Changing a nanobody against a STAS domain-containing protein

The target is a STAS domain-containing protein: MQELPYEIEQEKVNGTVIVQIKGRMESGPLDKITQTILDEMIAPDRKFLVLDFSELRYISSLGIRMILDVKMSLQKKSKEVALVGVSSSISQVFHLLGLSGAFQFYDSRQDALKYYEENSKK

The starting nanobody, numbered sequentially along its chain: QVQLVESGGGLVQAGGSLRLSCVVSGSDLSKYIMGWYRQAPGKQRELVAAINFKDLTLYVDSVKGRFTISKDNAKKTVYLQMNSLKPEDTADYFCNLLILGDGFGEVWGQGTQVTVSS

Folding the sequences together gives this model.
């Protein structure tokens, strides 16, 4: 049994899936995380994903690739993803990689949920 | 060893179009996320568009609807079609593999300059 350096928790709020990733998102079975998230987003009524990073302490470049792959996959199906609770140290990683403009960031789940509620009335 | 050669830049009026090309040698494009980046003077290099091995794409908000990324795996070439160009698109443009920390994403070409006049 391989020991995973991260924990994943999820919940659903109406048409929004919230996935919280805790610990260190580094090398290893990152494809499993990707597939778990995409499987949860298959249902037609699940249009919004929140990735909650409030307890994420580290992300590798392969972890960054994982969230890019998730965003690209969901966007093709007209589904959206936001990142919440990104620490200053992890925000610096996105900035250093030139990726700050590639994602929607919110301070909290409540801010992201408010945005999605307003856009679900379209 | 991975090498990247960007071309297709130049001077263009606002509202005009340019097509950038990036020839990648020493790697197999079919397995990677390729990115176009830009860097204005005094600014940090930032992603503009990306394409993955399944041809899924991503664009930053400032270029969405105006720019199109594509690739040709057989020619080992990545393209950026830029339409409706604005003066704020003025920058050096670079392509790269989006694999960081293993050596491939840390080699940059000379870039190609795009200048958009008002």
């Amino acid at each position: 049994m391989q020991e995973l350096p991260y924990e994943i928790e999820q919940e659903k709020v109406n048409g929004t899936v919230i996935v919280q990733i805790k610990g260190r998102m580094e090398s290893g079975p990152l494809d499993k995380i990707t597939q778990t998230i995409l499987d949860e987003m298959i249902a037609p009524d699940r249009k919004f994903l929140v990735l909650d990073f409030s307890e994420l302490r580290y992300i590798s470049s392969l972890g960054i690739r994982m969230i890019l792959d998730v965003k690209m996959s969901l966007q093709k199906k007209s589904k959206e993803v936001a990142l919440v609770g990104v620490s200053s140290s992890i925000s610096q990683v996105f900035h250093l990689l030139g990726l700050s403009g590639a994602f929607q960031f919110y301070d909290s789940r409540q801010d992201a949920l408010k945005y999605y509620e307003e856009n679900s009335k379209k | 060893q991975v090498q990247l050669v960007e071309s297709g830049g130049g001077l263009v009026q606002a509202g005009g179009s340019l097509r950038l090309s990036c020839v990648v040698s020493g790697s197999d494009l079919s397995k990677y996320i390729m990115g176009w980046y830009r860097q204005a003077p005094g600014k940090q290099r930032e992603l503009v568009a990306a394409i993955n091995f399944k041809d899924l794409t991503l664009y930053v908000d400032s270029v969405k609807g105006r720019f199109t990324i594509s690739k040709d795996n057989a020619k080992k070439t990545v393209y950026l079609q830029m339409n409706s160009l604005k003066p704020e698109d003025t920058a050096d443009y670079f392509c790269n593999l989006l694999i960081l920390g293993d050596g491939f994403g840390e080699v940059w070409g000379q870039g190609t300059q795009v200048t958009v006049s008002s």

All structures and binding outcomes here are computed predictions, and none has been measured in the laboratory.

What does K31Q/T57L/L100T do, given that binder K31 grazes target R65, T57 grazes target M72 and Q75, and L100 rests on target S61 with a backbone hydrogen bond? It brings a predicted gain and becomes the parent sequence. Q31 has no lasting contact, L57 keeps the same light ones, and T100 only brushes target S61 and L62. These contacts do not explain the gain.

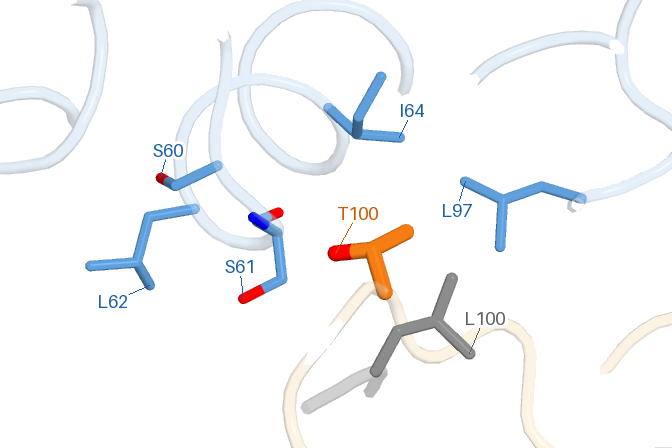
L100T near target S61 and L62, with the old side chain gray, the new one orange and target residues blue. Throughout, dashed lines are the polar contacts of just the one model drawn; the text follows the consensus of the predictions, so the two can differ.

What if T100L restores leucine where threonine brushes target S61 and L62? The result is a predicted loss, although the leucine now lies against target R65. Threonine is thus preferred in this background, for reasons the contacts leave unclear.

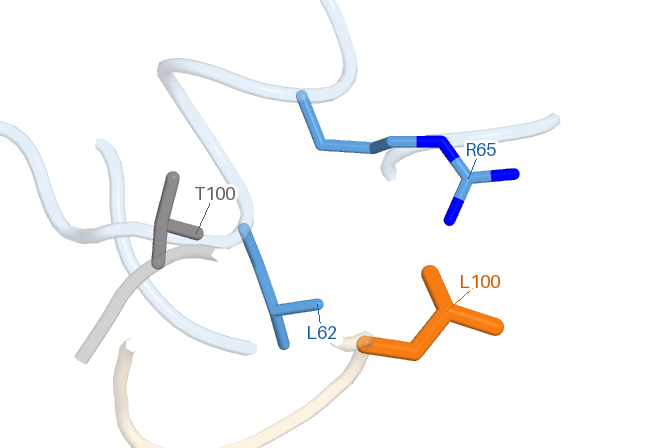
T100L near target L62 and R65, with the old binder overlaid on the new pose.

Binder L98, in CDR3, sits against target L68 and L99. How does L98M fare? A loss is predicted. Methionine only skims both leucines, which suggests that branched leucine fits this hydrophobic patch better in this parent sequence.

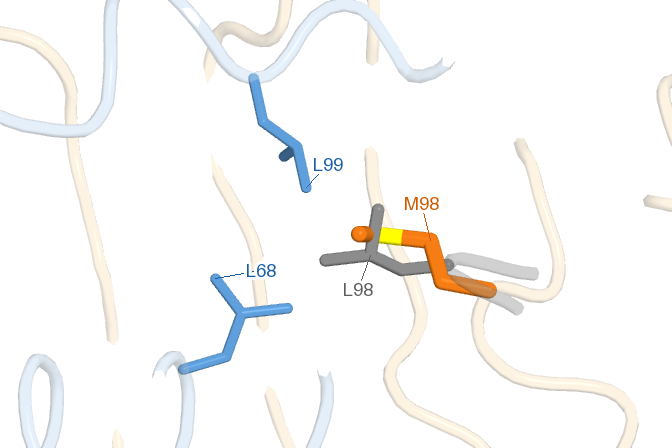
L98M beside target L68 and L99.

And L56E/L98M, which repeats that change while replacing a CDR2 leucine lying along target M72, S73 and K76? This mutant gives a predicted gain, and both changes enter the parent sequence. E56 keeps those contacts and hydrogen-bonds to target S73, despite the like charge of target D69 nearby. M98 meets target R65, binder I33 gains target D69 and M72, and binder Y37 gains target G98. Since L98M alone was unfavorable, L56E makes the difference, perhaps because glutamate suits this partly polar surface.

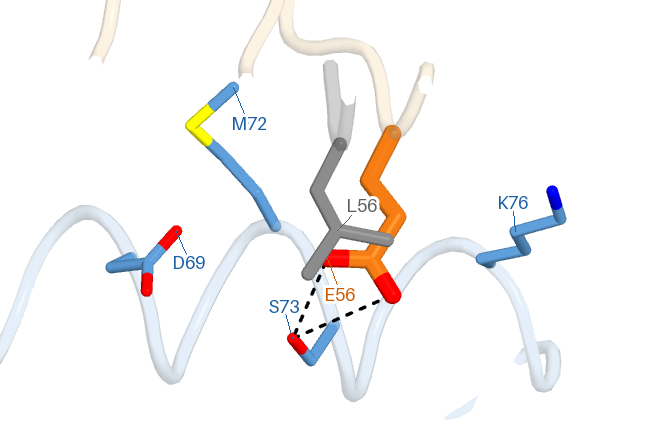
L56E among target D69, M72, S73 and K76.

Does G103S matter, when binder G103 has no consistent target contact? It leads to a predicted loss. Serine finds no partner either, while binder I33 loses target D69 and binder M98 loses target R65. Glycine may allow a CDR3 shape that supports contacts elsewhere.

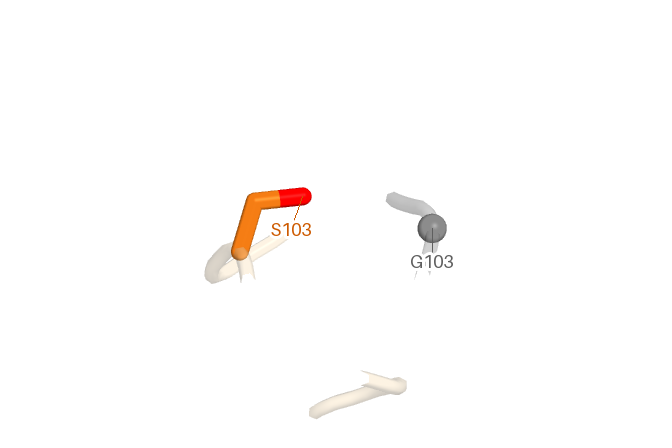
G103S, with the old binder overlaid on the new pose and no target residue close enough to draw.

Binder N52 hydrogen-bonds to target D69 and leans on target M72. What follows from N52L? The predicted loss is large, and the mutant cannot be placed reliably on the target. Leucine is similar in size but cannot make that hydrogen bond, so the amide probably matters.

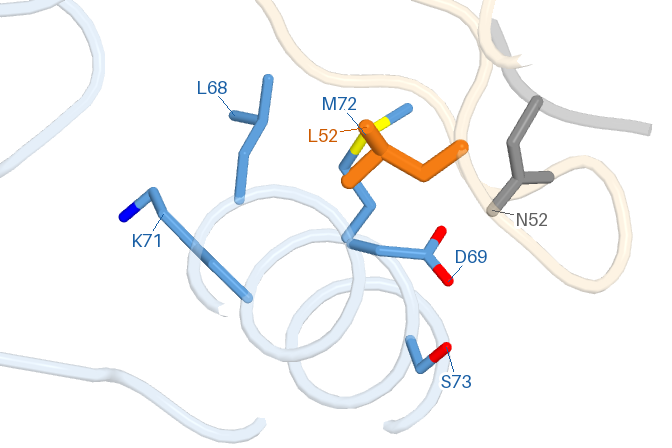
N52L overlaid on the earlier pose, near target D69 and M72.

What about G105N, at a CDR3 glycine that lightly touches target R65? It comes out as a predicted loss. Asparagine holds no steady contact, and the loop may need glycine's flexibility or small size.

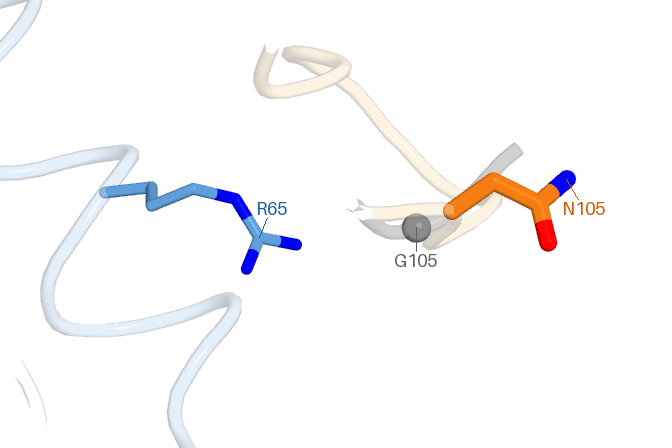
G105N beside target R65.

Binder I99 has only glancing contact with target L62 and R65. How does I99M compare? Predicted binding is about unchanged, and the parent sequence stays. Methionine makes the same faint contacts, so either hydrophobic side chain seems to serve.

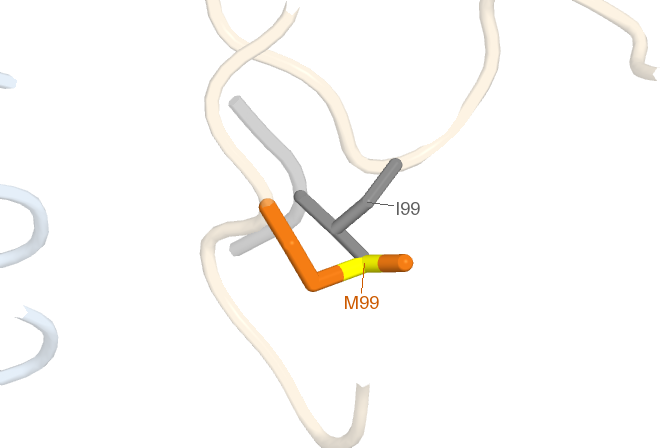
I99M, with no target residue close enough to draw.

Binder I33 lies against target L68, D69 and M72, N52 bonds to target D69, and G105 grazes target R65. What does I33V/N52R/G105F do? It causes a large predicted loss, with no dependable binding pose. Arginine may be too long for the asparagine's place, but the three changes cannot be judged separately.

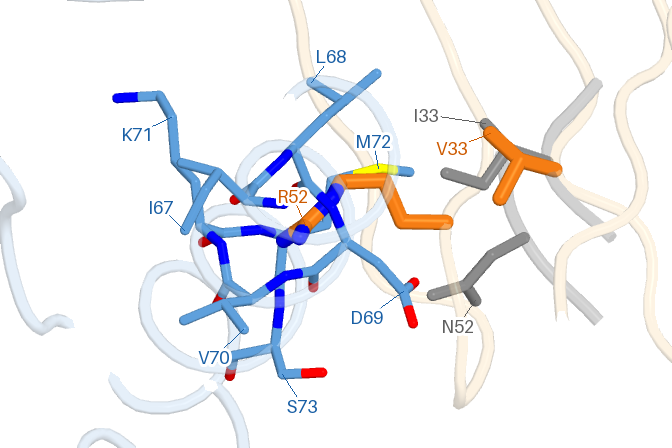
N52R and I33V overlaid on the earlier pose, near target L68, D69 and M72.

How does L58Y fare, where the binder's leucine nestles against target K71, M72 and A102? A large loss is predicted. Tyrosine keeps these contacts and hydrogen-bonds to the backbone of target G101, while binder Y37 bonds to that of target L97. However, Y37 loses its packing with target L99, and binder V60 with target G101. The bulkier ring probably disturbs the surrounding fit more than the new bonds repay.

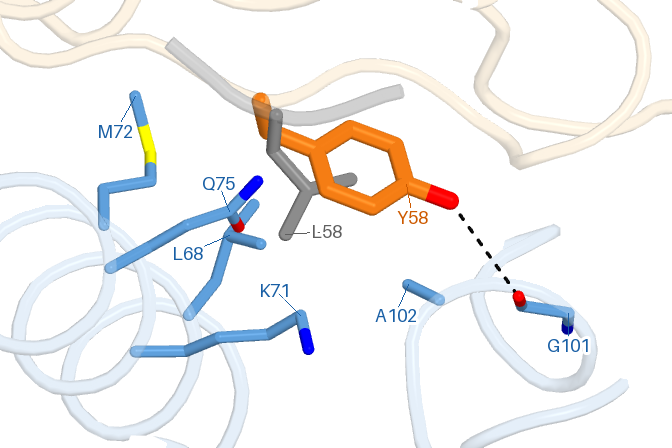
L58Y among target K71, M72, G101 and A102.

What happens with I33S/L57I/M98V, where binder I33 covers target L68, D69 and M72, L57 grazes target M72 and Q75, and M98 meets target R65? This mutant shows a large predicted loss. S33 only brushes target R65 and D69, V98 only brushes target L68, and I57 keeps its light contacts. Binder Y37 and A50 also lose packing. The smaller residues at 33 and 98 may leave the interface underfilled, though neither is tested alone.

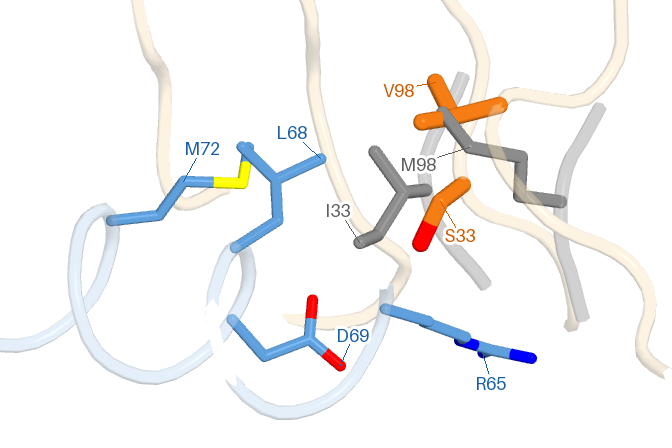
I33S and M98V near target R65, L68, D69 and M72.

Binder A50 and N52 both touch target M72, N52 also bonds to target D69, and binder D55 has no steady partner. What comes of A50G/N52S/D55Y? No trustworthy pose emerges, and the predicted loss is large. Shortening two side chains around target M72 could remove support there, although D55Y may contribute too.

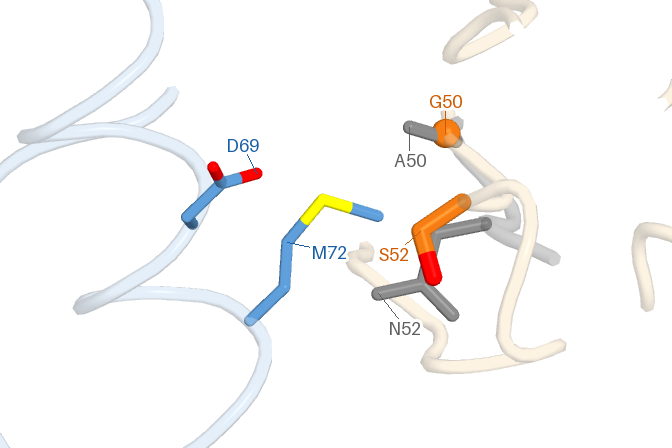
N52S and A50G near target D69 and M72.

What if A50S adds a hydroxyl to the alanine resting on target M72? The outcome is a predicted loss. Serine keeps the contact, but its polar group is probably a poorer neighbor for a hydrophobic methionine.

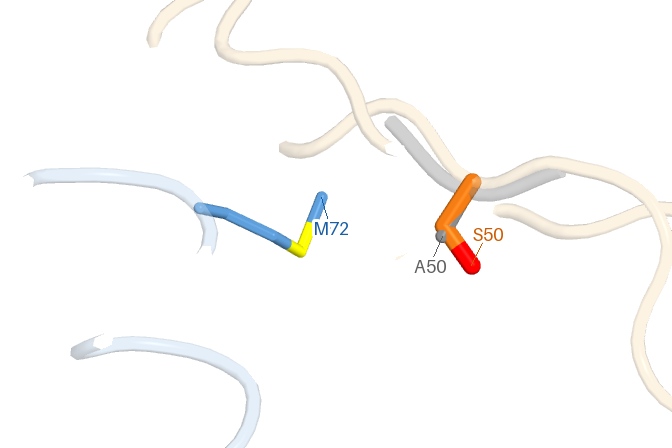
A50S beside target M72.

Binder K54, in CDR2, just reaches target S73 and K76. Does K54R, which keeps the charge, make a difference? It yields a predicted gain and is carried into the parent sequence. Arginine forms a salt bridge with target D69 and a hydrogen bond with target S73. Its broad guanidinium group seems able to engage both, as lysine's single amine did not.

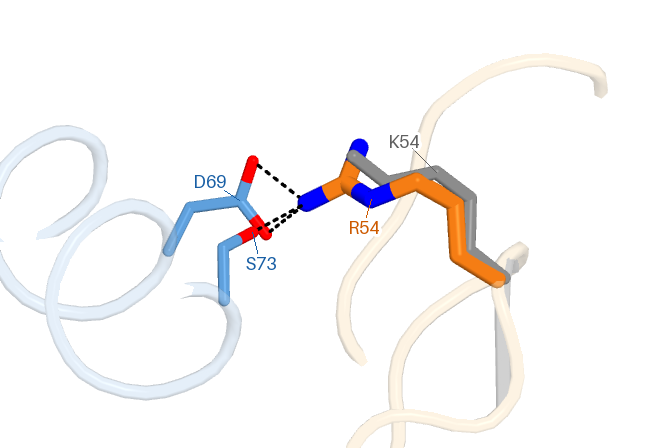
K54R beside target D69 and S73.

What does A50G do by itself, removing the methyl group that meets target M72? It produces a large predicted loss. Glycine hardly reaches the methionine, and binder M98 loses its packing with target L68. Alanine likely fills a small nonpolar space and may also steady the backbone.

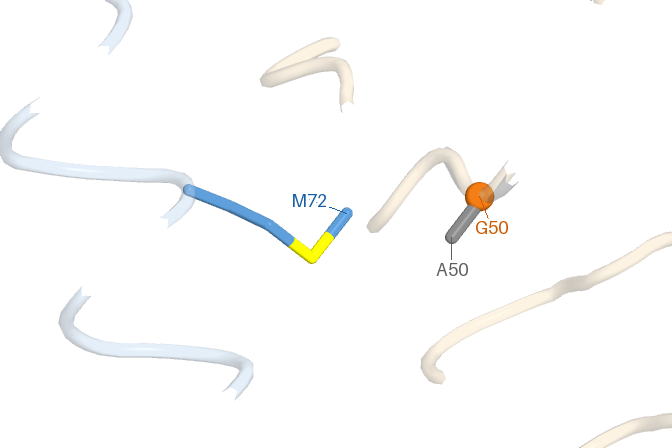
A50G beside target M72.

Binder R54 engages target D69 and S73, while binder E106 lies against target R65 in a salt bridge. How does R54E/E106D turn out? The predicted loss is large. E54 merely grazes target K76, and binder E56 loses its bond to target S73. D106 retains the salt bridge but not the packing. Reversing the charge near target D69 is a plausible cause, though the shorter aspartate may share the blame.

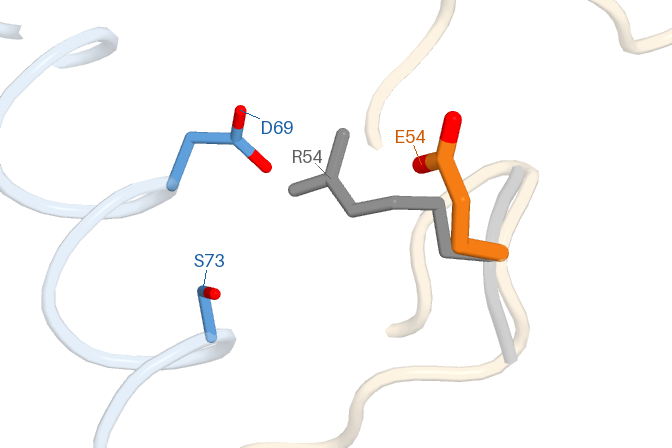
R54E near target D69 and S73.

Binder M98 now rests on target R65 and L68. What is the effect of M98K? A predicted loss follows. Lysine only skims both, and binder R54 loses its bond to target S73. A positive charge probably sits poorly between an arginine and a leucine.

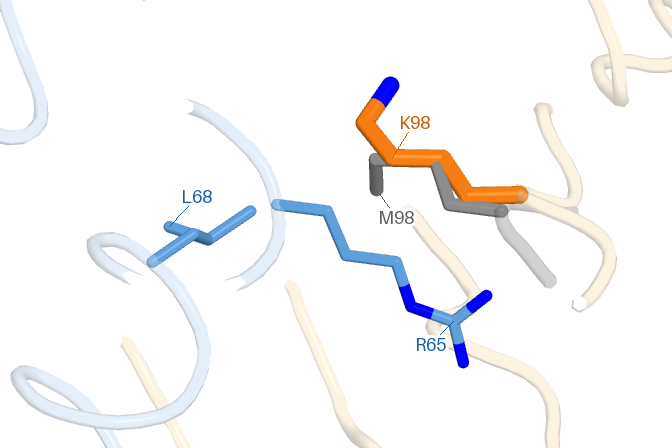
M98K near target R65 and L68.

What about I33H/I51F, where binder I33 contacts target L68, D69 and M72, and I51 scarcely reaches that methionine? The pair incurs a large predicted loss. H33 lies against target R65 and L68, F51 has no lasting contact, and binder A50, L58 and V60 lose packing with target M72, A102 and G101, respectively. Either ring could be shifting the fit.

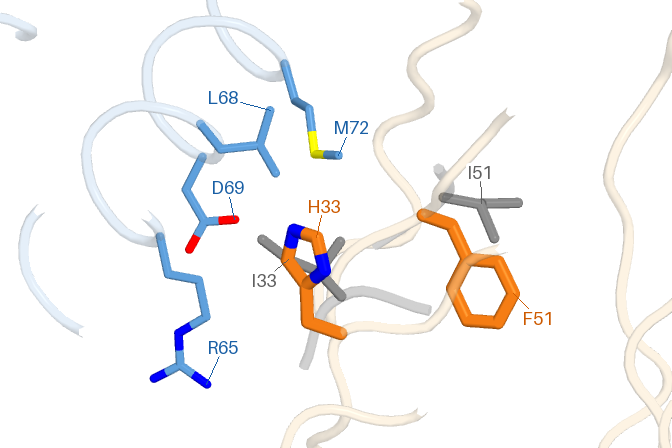
I33H and I51F near target R65, L68, D69 and M72.

How does L58N fare, putting an amide where the binder's leucine meets target K71, M72 and A102? It gives a large predicted loss and no reliable pose. Together with L58Y, this suggests that the site needs both leucine's hydrophobicity and its moderate size.

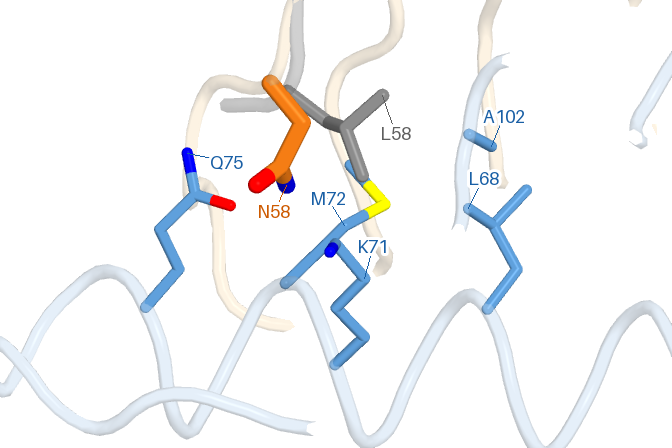
L58N overlaid on the earlier pose, near target K71, M72 and A102.

The best design overall carries K31Q/K54R/L56E/T57L/L98M/L100T, with a confidently modelled interface and a large predicted gain over the start.

Its sequence is: QVQLVESGGGLVQAGGSLRLSCVVSGSDLSQYIMGWYRQAPGKQRELVAAINFRDELLYVDSVKGRFTISKDNAKKTVYLQMNSLKPEDTADYFCNLMITGDGFGEVWGQGTQVTVSS

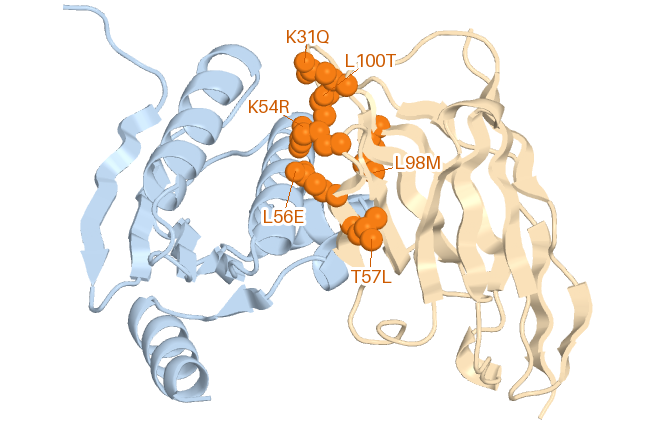
The final complex, with the target pale blue, the binder pale orange and side chains that differ from the start as orange spheres.

The predictions favor a binder that fits closely around target L68 and M72, with isoleucine at binder position 33, alanine at 50 and leucine at 58. Position 98 favors an uncharged, hydrophobic side chain, though methionine is not shown to beat leucine. Target D69 and S73 call for polar partners, supplied by binder N52, R54 and E56, and threonine is preferred to leucine at binder position 100.

Binder Y37, Q44, L47 and V60 extend the modelled interface across target H95, G98, L99 and G101, and binder F104 covers target L62, but none of these is varied. Binder E106 pairs with target R65. The predictions argue against removing the amide at 52, placing a bulky or polar residue at 58, shrinking or adding polarity at 50, putting a positive charge at 98, or replacing the CDR3 glycines at 103 and 105. A negative charge at 54 is probably best avoided too.